Side-chain replacements in a nanobody against a thioredoxin domain

The target is a thioredoxin domain-containing protein from Streptomyces.

Target sequence: MAVTPLTSLSAFEQAIAGGTPAVVGFCATWAGLCRAIGPVFERYSELPEFTETVGFYRVDIDEAAAVARRADVGPVPVFMAFREGTRIAESVAPDPGSLRELIAKVSTMGTP

Starting nanobody, numbered sequentially rather than by an antibody scheme: EVQLVESGGGLVQAGGSLRLSCVASGITIDGLWMAWYRQPPGNERDWVATIYRDETFYADSVKGRFTVSRDNAKNTLYLQMNSLEPEDTATYYCWDWKNNIWGQGTLVTVSS

Computed backbone of the complex, before any changes:
Amino acid sequence: MAVTPLTSLSAFEQAIAGGTPAVVGFCATWAGLCRAIGPVFERYSELPEFTETVGFYRVDIDEAAAVARRADVGPVPVFMAFREGTRIAESVAPDPGSLRELIAKVSTMGTP
Amino acid sequence: EVQLVESGGGLVQAGGSLRLSCVASGITIDGLWMAWYRQPPGNERDWVATIYRDETFYADSVKGRFTVSRDNAKNTLYLQMNSLEPEDTATYYCWDWKNNIWGQGTLVTVSS
């Protein structure tokens, strides 16, 4: 429940526009590494230290190609963090530790 | 040279159990992101289970039936497969993210 799918440009633009950091995972169903890292992302999105400080989203690059183009997505999986419409961090094909570090880093940016 | 060698596959009746082993050489597996994938006949490789440090993750199709674990003293990754179904028939591969190395696979055939 913590990771919200984004299927349109308007949903994507709304998700990334606020002051609360948004972490967006870009994936494809045919990519095995995406399937391996997806459950990790879901579990981390449910951790108490992140649930109120980070918005968690996913984009299927085939279902939402316009979003993938807008975000300039290359190889998947890739995780990008946004704040106030601007990309503030990116991690291509992270292991679970690197993914958690990205989330933790941006979680402090949304805290007053 | 890093190598992963799977074993333990075979023919088993539906409802049965098997334990697969993946013995690593040339690398110490303690804490590494490793996974099991499977390739059903005529299909693409599909993710089964992941282990990273103390965390384990499973595909929905195997949750509650399969358990991934590792024995650091033996430098071996295991997949315990219980309540096997004909749909579990596949060649099972061990994967090491760090070196992007696959084993040669071990065939599991589940008969009805």

All structures and binding outcomes described here are computed predictions, not measurements.

1. Q: What happens when the binder's CDR2 takes T56→D and F57→L together? A: The predicted effect is negative. In the starting design, T56 makes a backbone hydrogen bond with target R43, and F57 rests against target V40 and R43. The variant cannot be placed reliably on the target. Leucine may cover this helical patch less well than a ring, but the new charge at 56 could also contribute.

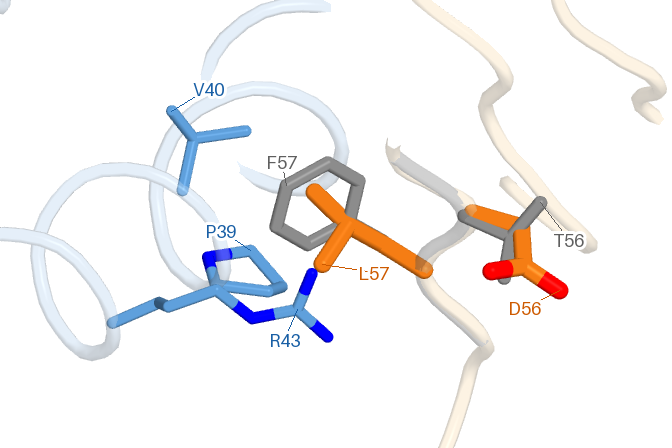
T56→D and F57→L, overlaid on the earlier pose, with old side chains in gray, new ones in orange and target P39, V40 and R43 in blue. Dashes in these pictures mark polar contacts in a single prediction; the text counts only contacts that most of the models share.

2. Q: How does T56→I fare alone? A: It scores below the starting design. The model settles on no clear pose, so the backbone bond to target R43 cannot be traced. Isoleucine keeps threonine's branching but lacks its hydroxyl, which may help support the local shape of CDR2.

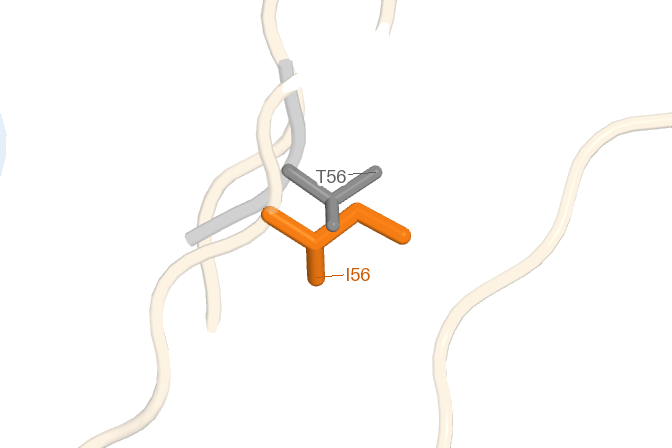
T56→I, with no target residue near enough to draw.

3. Q: What about Y52→F with F57→I, both in CDR2? A: Predicted affinity is lower. Binder Y52 lies against target P96 and G97, and F57 against target V40 and R43, whereas the variant's placement is uncertain. A hydroxyl and an aromatic ring disappear together, so this trial cannot separate their effects.

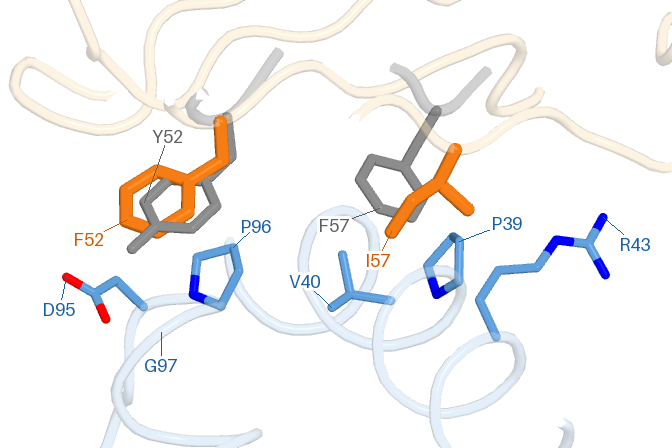
Y52→F and F57→I, with target P39, V40, R43, D95, P96 and G97.

4. Q: Suppose CDR2 receives T50→L instead? A: The variant comes out behind in the prediction. Binder T50 only grazes target A36, and leucine yields no dependable pose. There may be too little room here for a larger side chain.

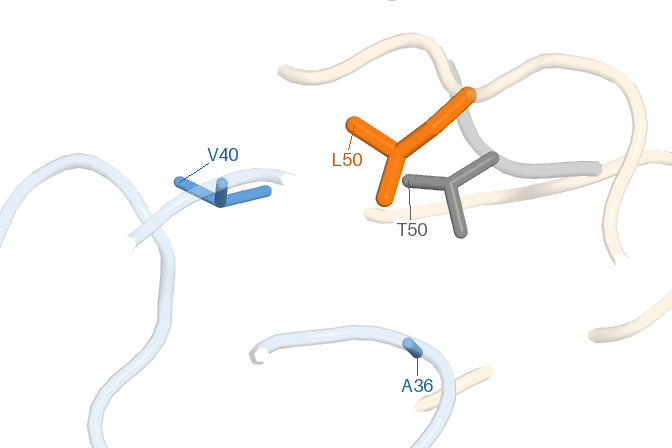
T50→L beside target A36 and V40.

5. Q: And T50→K at the same position? A: Predicted affinity is far lower than for the starting design. Threonine's light touch on target A36 gives way to an unresolved complex. A long, charged side chain is probably costly to bury beside this nonpolar part of the helix.

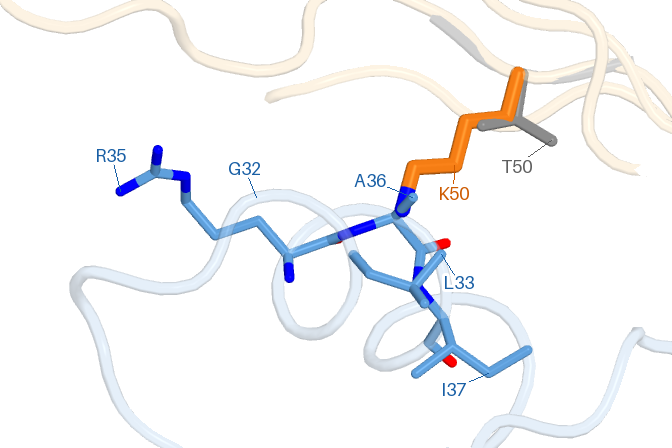
T50→K, overlaid on the earlier pose, with target G32, L33, R35, A36 and I37.

6. Q: What follows from T50→S together with Y52→K? A: The predicted effect is strongly negative. Neither new residue can be located with confidence. Serine removes a methyl group near target A36, while lysine replaces the ring lying on target P96 and G97. Aromatic rings sit well against proline, so that loss is a plausible cause, though it is not isolated.

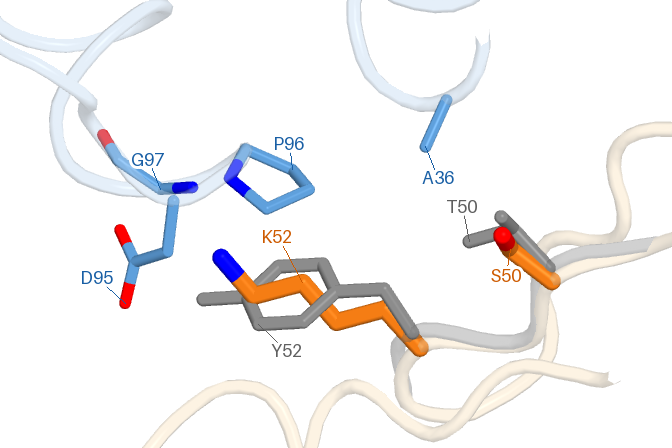
T50→S and Y52→K, overlaid on the earlier pose, with target A36, D95, P96 and G97.

7. Q: How does the binder respond to F57→K alone? A: It scores far below the starting design, and no trustworthy pose emerges. Phenylalanine offers a nonpolar face to target V40 and R43. Lysine would remove that face and bring a positive charge toward the arginine, and either could explain the drop.

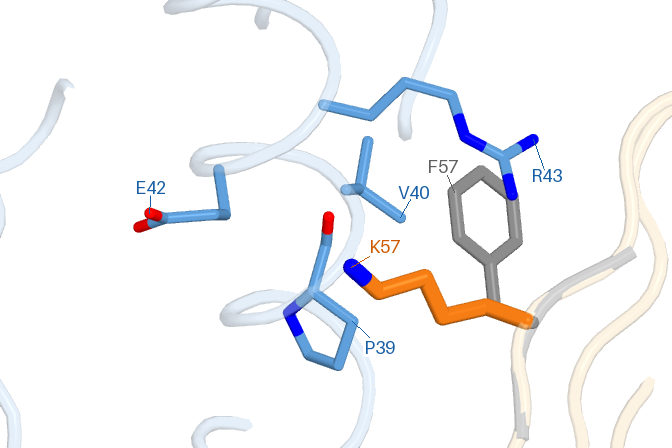
F57→K, overlaid on the earlier pose, with target P39, V40, E42 and R43.

8. Q: How does it respond to F57→W? A: Predicted affinity is far higher, and this becomes the best design so far. Tryptophan keeps the contacts with target V40 and R43 and also reaches P39, suggesting that its broader ring covers the helix more fully. Elsewhere, binder E55 gains a salt bridge to target R43, while binder R45 loses its backbone hydrogen bond to target R35.

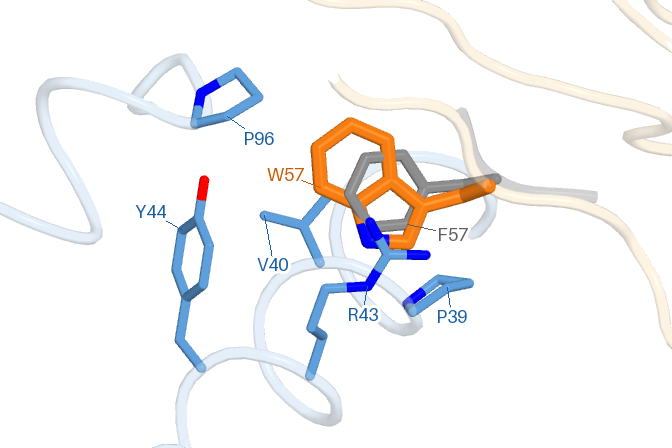
F57→W, with target P39, V40, R43, Y44 and P96.

9. Q: With W57 in place, what does W97→V do in CDR3? A: It comes out behind the best design so far in the prediction. Binder W97 leans on target D95, whereas valine merely brushes target L33. In this pose, the shorter side chain seems unable to span the gap, and W97 stays.

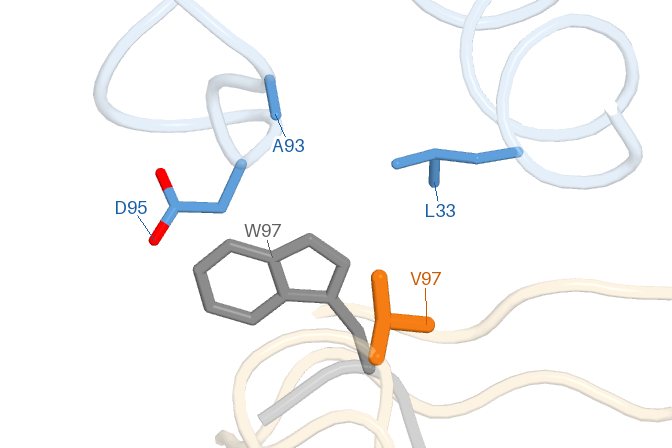
W97→V, with target L33, A93 and D95.

10. Q: What comes of I29→L in CDR1? A: Predicted affinity is essentially unchanged, and I29 is retained. Neither residue makes lasting contact with the target, so exchanging these similar hydrophobic side chains probably leaves the interface alone.

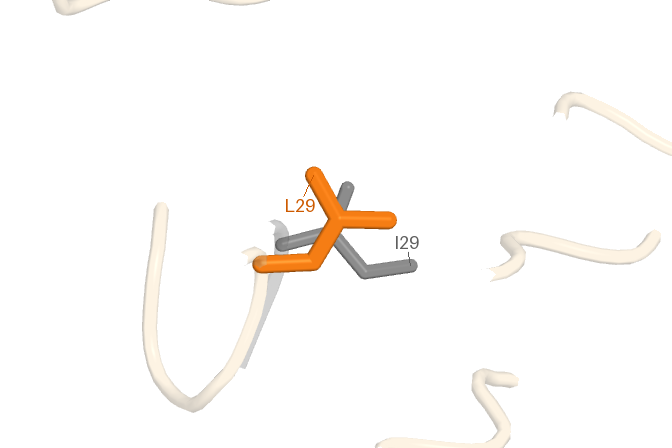
I29→L, with no target residue near enough to draw.

11. Q: What comes of A59→M in CDR2? A: The predicted effect is positive, and M59 joins W57 in the best design so far. Neither alanine nor methionine touches the target consistently, but binder W57 gains a hydrogen bond to the backbone of target P39. The benefit may be indirect, through a small adjustment in how CDR2 sits.

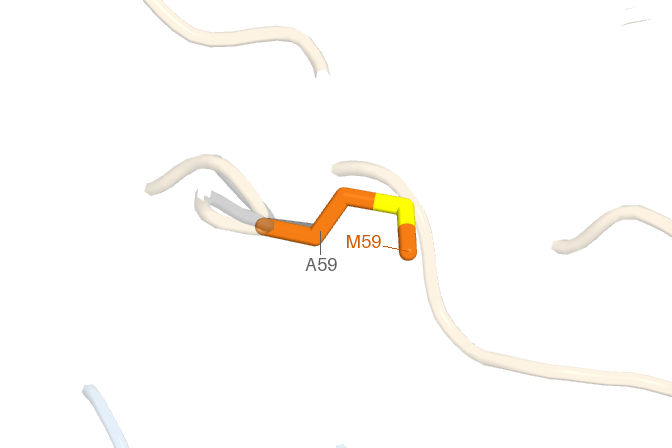
A59→M, with no target residue near enough to draw.

12. Q: Where do the CDR2 replacements E55→I and T56→V leave the design? A: It falls far behind in the prediction. Binder E55 forms a salt bridge with target R43 and a hydrogen bond with target Y44, while T56 has its backbone bond to that arginine. The variant has no well-defined pose. Isoleucine cannot reproduce glutamate's polar bonds, but trial 2 suggests that losing threonine may matter too.

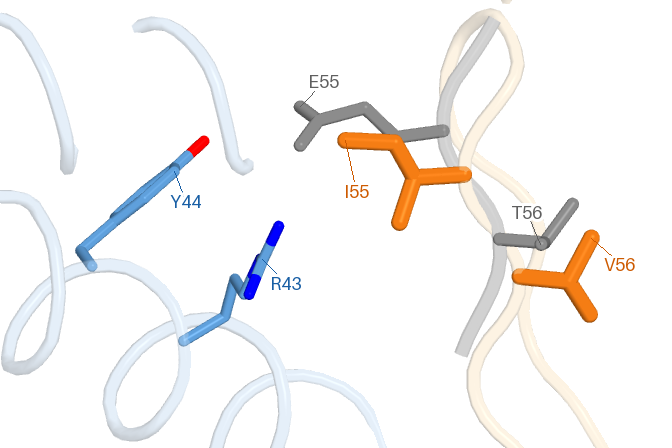
E55→I and T56→V, with target R43 and Y44.

13. Q: What does Y52→F do on its own? A: It scores about level with the best design so far, which keeps Y52. Phenylalanine preserves the packing against target P96 and G97 and adds D95, while binder W57 loses its hydrogen bond to target P39. In this design, the ring at 52 appears to matter more than the hydroxyl.

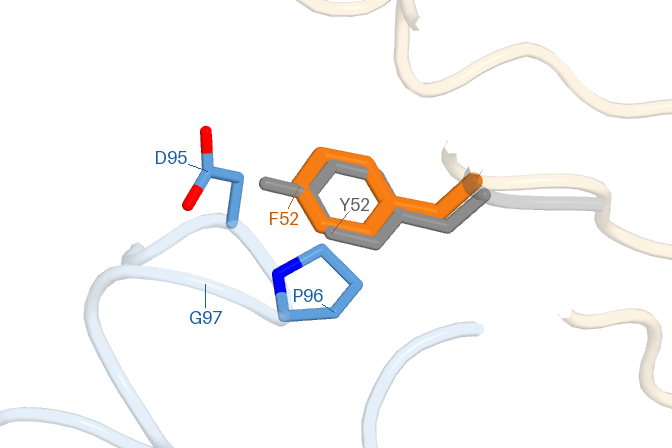
Y52→F, with target D95, P96 and G97.

14. Q: What if W57→L in CDR2 is paired with K98→P in CDR3? A: Predicted affinity is much lower. Binder W57 covers target P39, V40, R43 and Y44 and bonds to the P39 backbone, while binder K98 has no stable target contact. The variant's position is unresolved. Proline may distort CDR3 by restricting its backbone, but the pair alone cannot tell us which replacement is responsible.

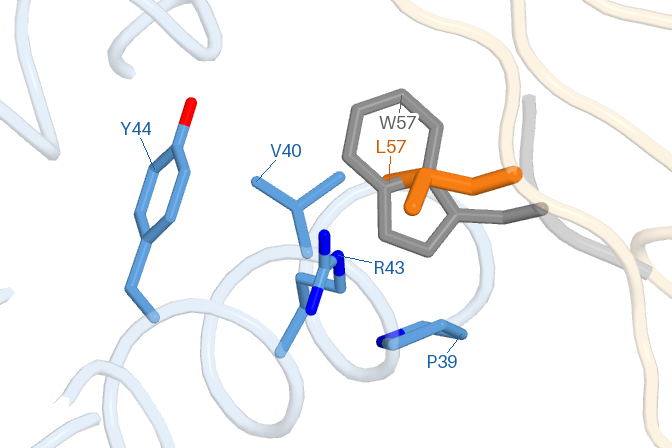
W57→L, with target P39, V40, R43 and Y44.

15. Q: What if W57→L is paired with W97→V in CDR3? A: This pair scores above the best design so far, and both replacements are carried forward. The binder shifts on the target. L57 gives up the contacts with target P39 but keeps V40, R43 and Y44, and V97 settles against target A36, whereas W97 meets target D95. In the framework, binder Y37 moves its packing and hydrogen bond from target G32 to R35, binder W47 gains contact with target R43, and binder D46 loses a salt bridge to target R35. Since W97→V alone is unfavorable in trial 9, the smaller side chains may work together to permit the new fit.

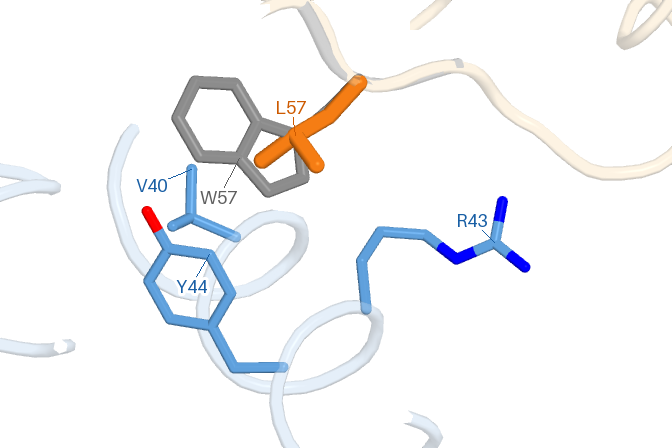
W57→L, with the old binder overlaid on the new pose beside target V40, R43 and Y44.

16. Q: How do W33→F in CDR1 and V97→A in CDR3 fare together? A: The predicted effect is large and negative. Binder W33 spans target A36, I37, D95 and P96, and V97 sits against target A36. With both trimmed, the model finds no convincing arrangement. Lost nonpolar packing is a likely reason, though neither replacement is tested alone.

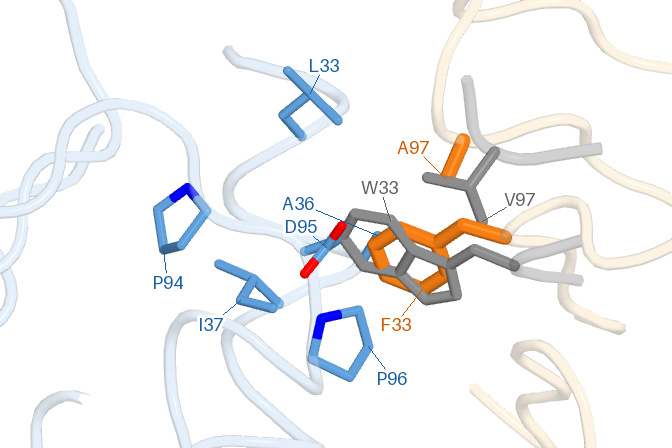
W33→F and V97→A, with target L33, A36, I37, P94, D95 and P96.

17. Q: What is the effect of N99→R in CDR3? A: The two designs come out about even in the prediction, so N99 stays. Neither side chain engages the target steadily, and the added charge apparently finds no partner there.

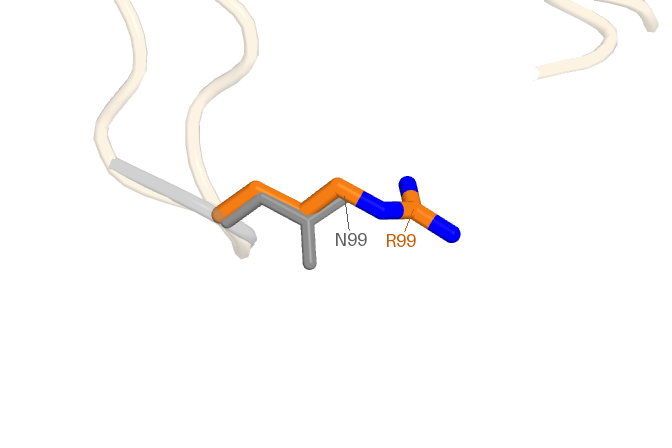
N99→R, with no target residue near enough to draw.

The best design overall comes from trial 15 and differs from the start by F57→L, A59→M and W97→V. Its predicted affinity is far higher than the starting design's, and its interface is modelled with confidence.

Final sequence: EVQLVESGGGLVQAGGSLRLSCVASGITIDGLWMAWYRQPPGNERDWVATIYRDETLYMDSVKGRFTVSRDNAKNTLYLQMNSLEPEDTATYYCWDVKNNIWGQGTLVTVSS

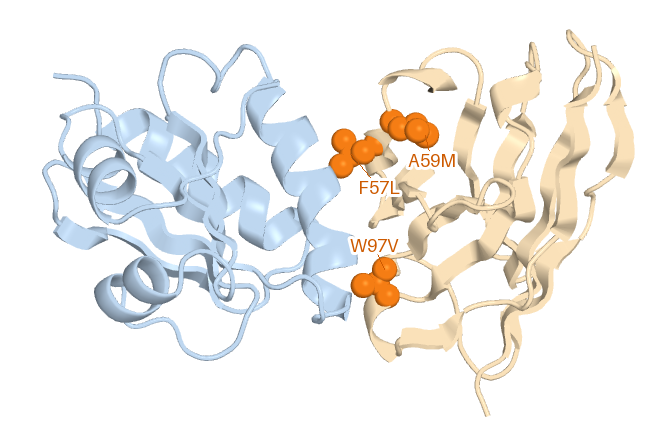
The whole final complex, with the target pale blue, the binder pale orange and side chains that differ from the start as orange spheres.

What does this target want from a binder? The predictions favor nonpolar packing along its helices, bordered by polar bonds. In the final model, binder W33 bridges target A36 and I37 to D95 and P96. Binder Y52 covers target D95, P96 and G97 and hydrogen-bonds to D95, although phenylalanine serves about as well in the earlier pose. Binder W95 lies against target G32, R35 and A36. The framework contributes too, with Y37 on target R35 and W47 on target P39 and R43, but these three binder positions are never varied.

At binder position 57, the predictions favor a hydrophobic side chain against target V40, R43 and Y44, with a size that seems linked to position 97. Tryptophan does well alongside W97, and leucine with V97 does better in the shifted pose. They also favor methionine at 59, threonine at 50 and 56, and keeping E55, which ends up bonded to target Y44 and R100.

The predictions argue against lysine at binder position 50 or 57, leucine at 50 and isoleucine at 56. They also disfavor the paired replacements that remove the ring at 52, make 55 and 56 nonpolar, put proline at 98, or shrink 33 and 97, though the cost in each case belongs to the pair.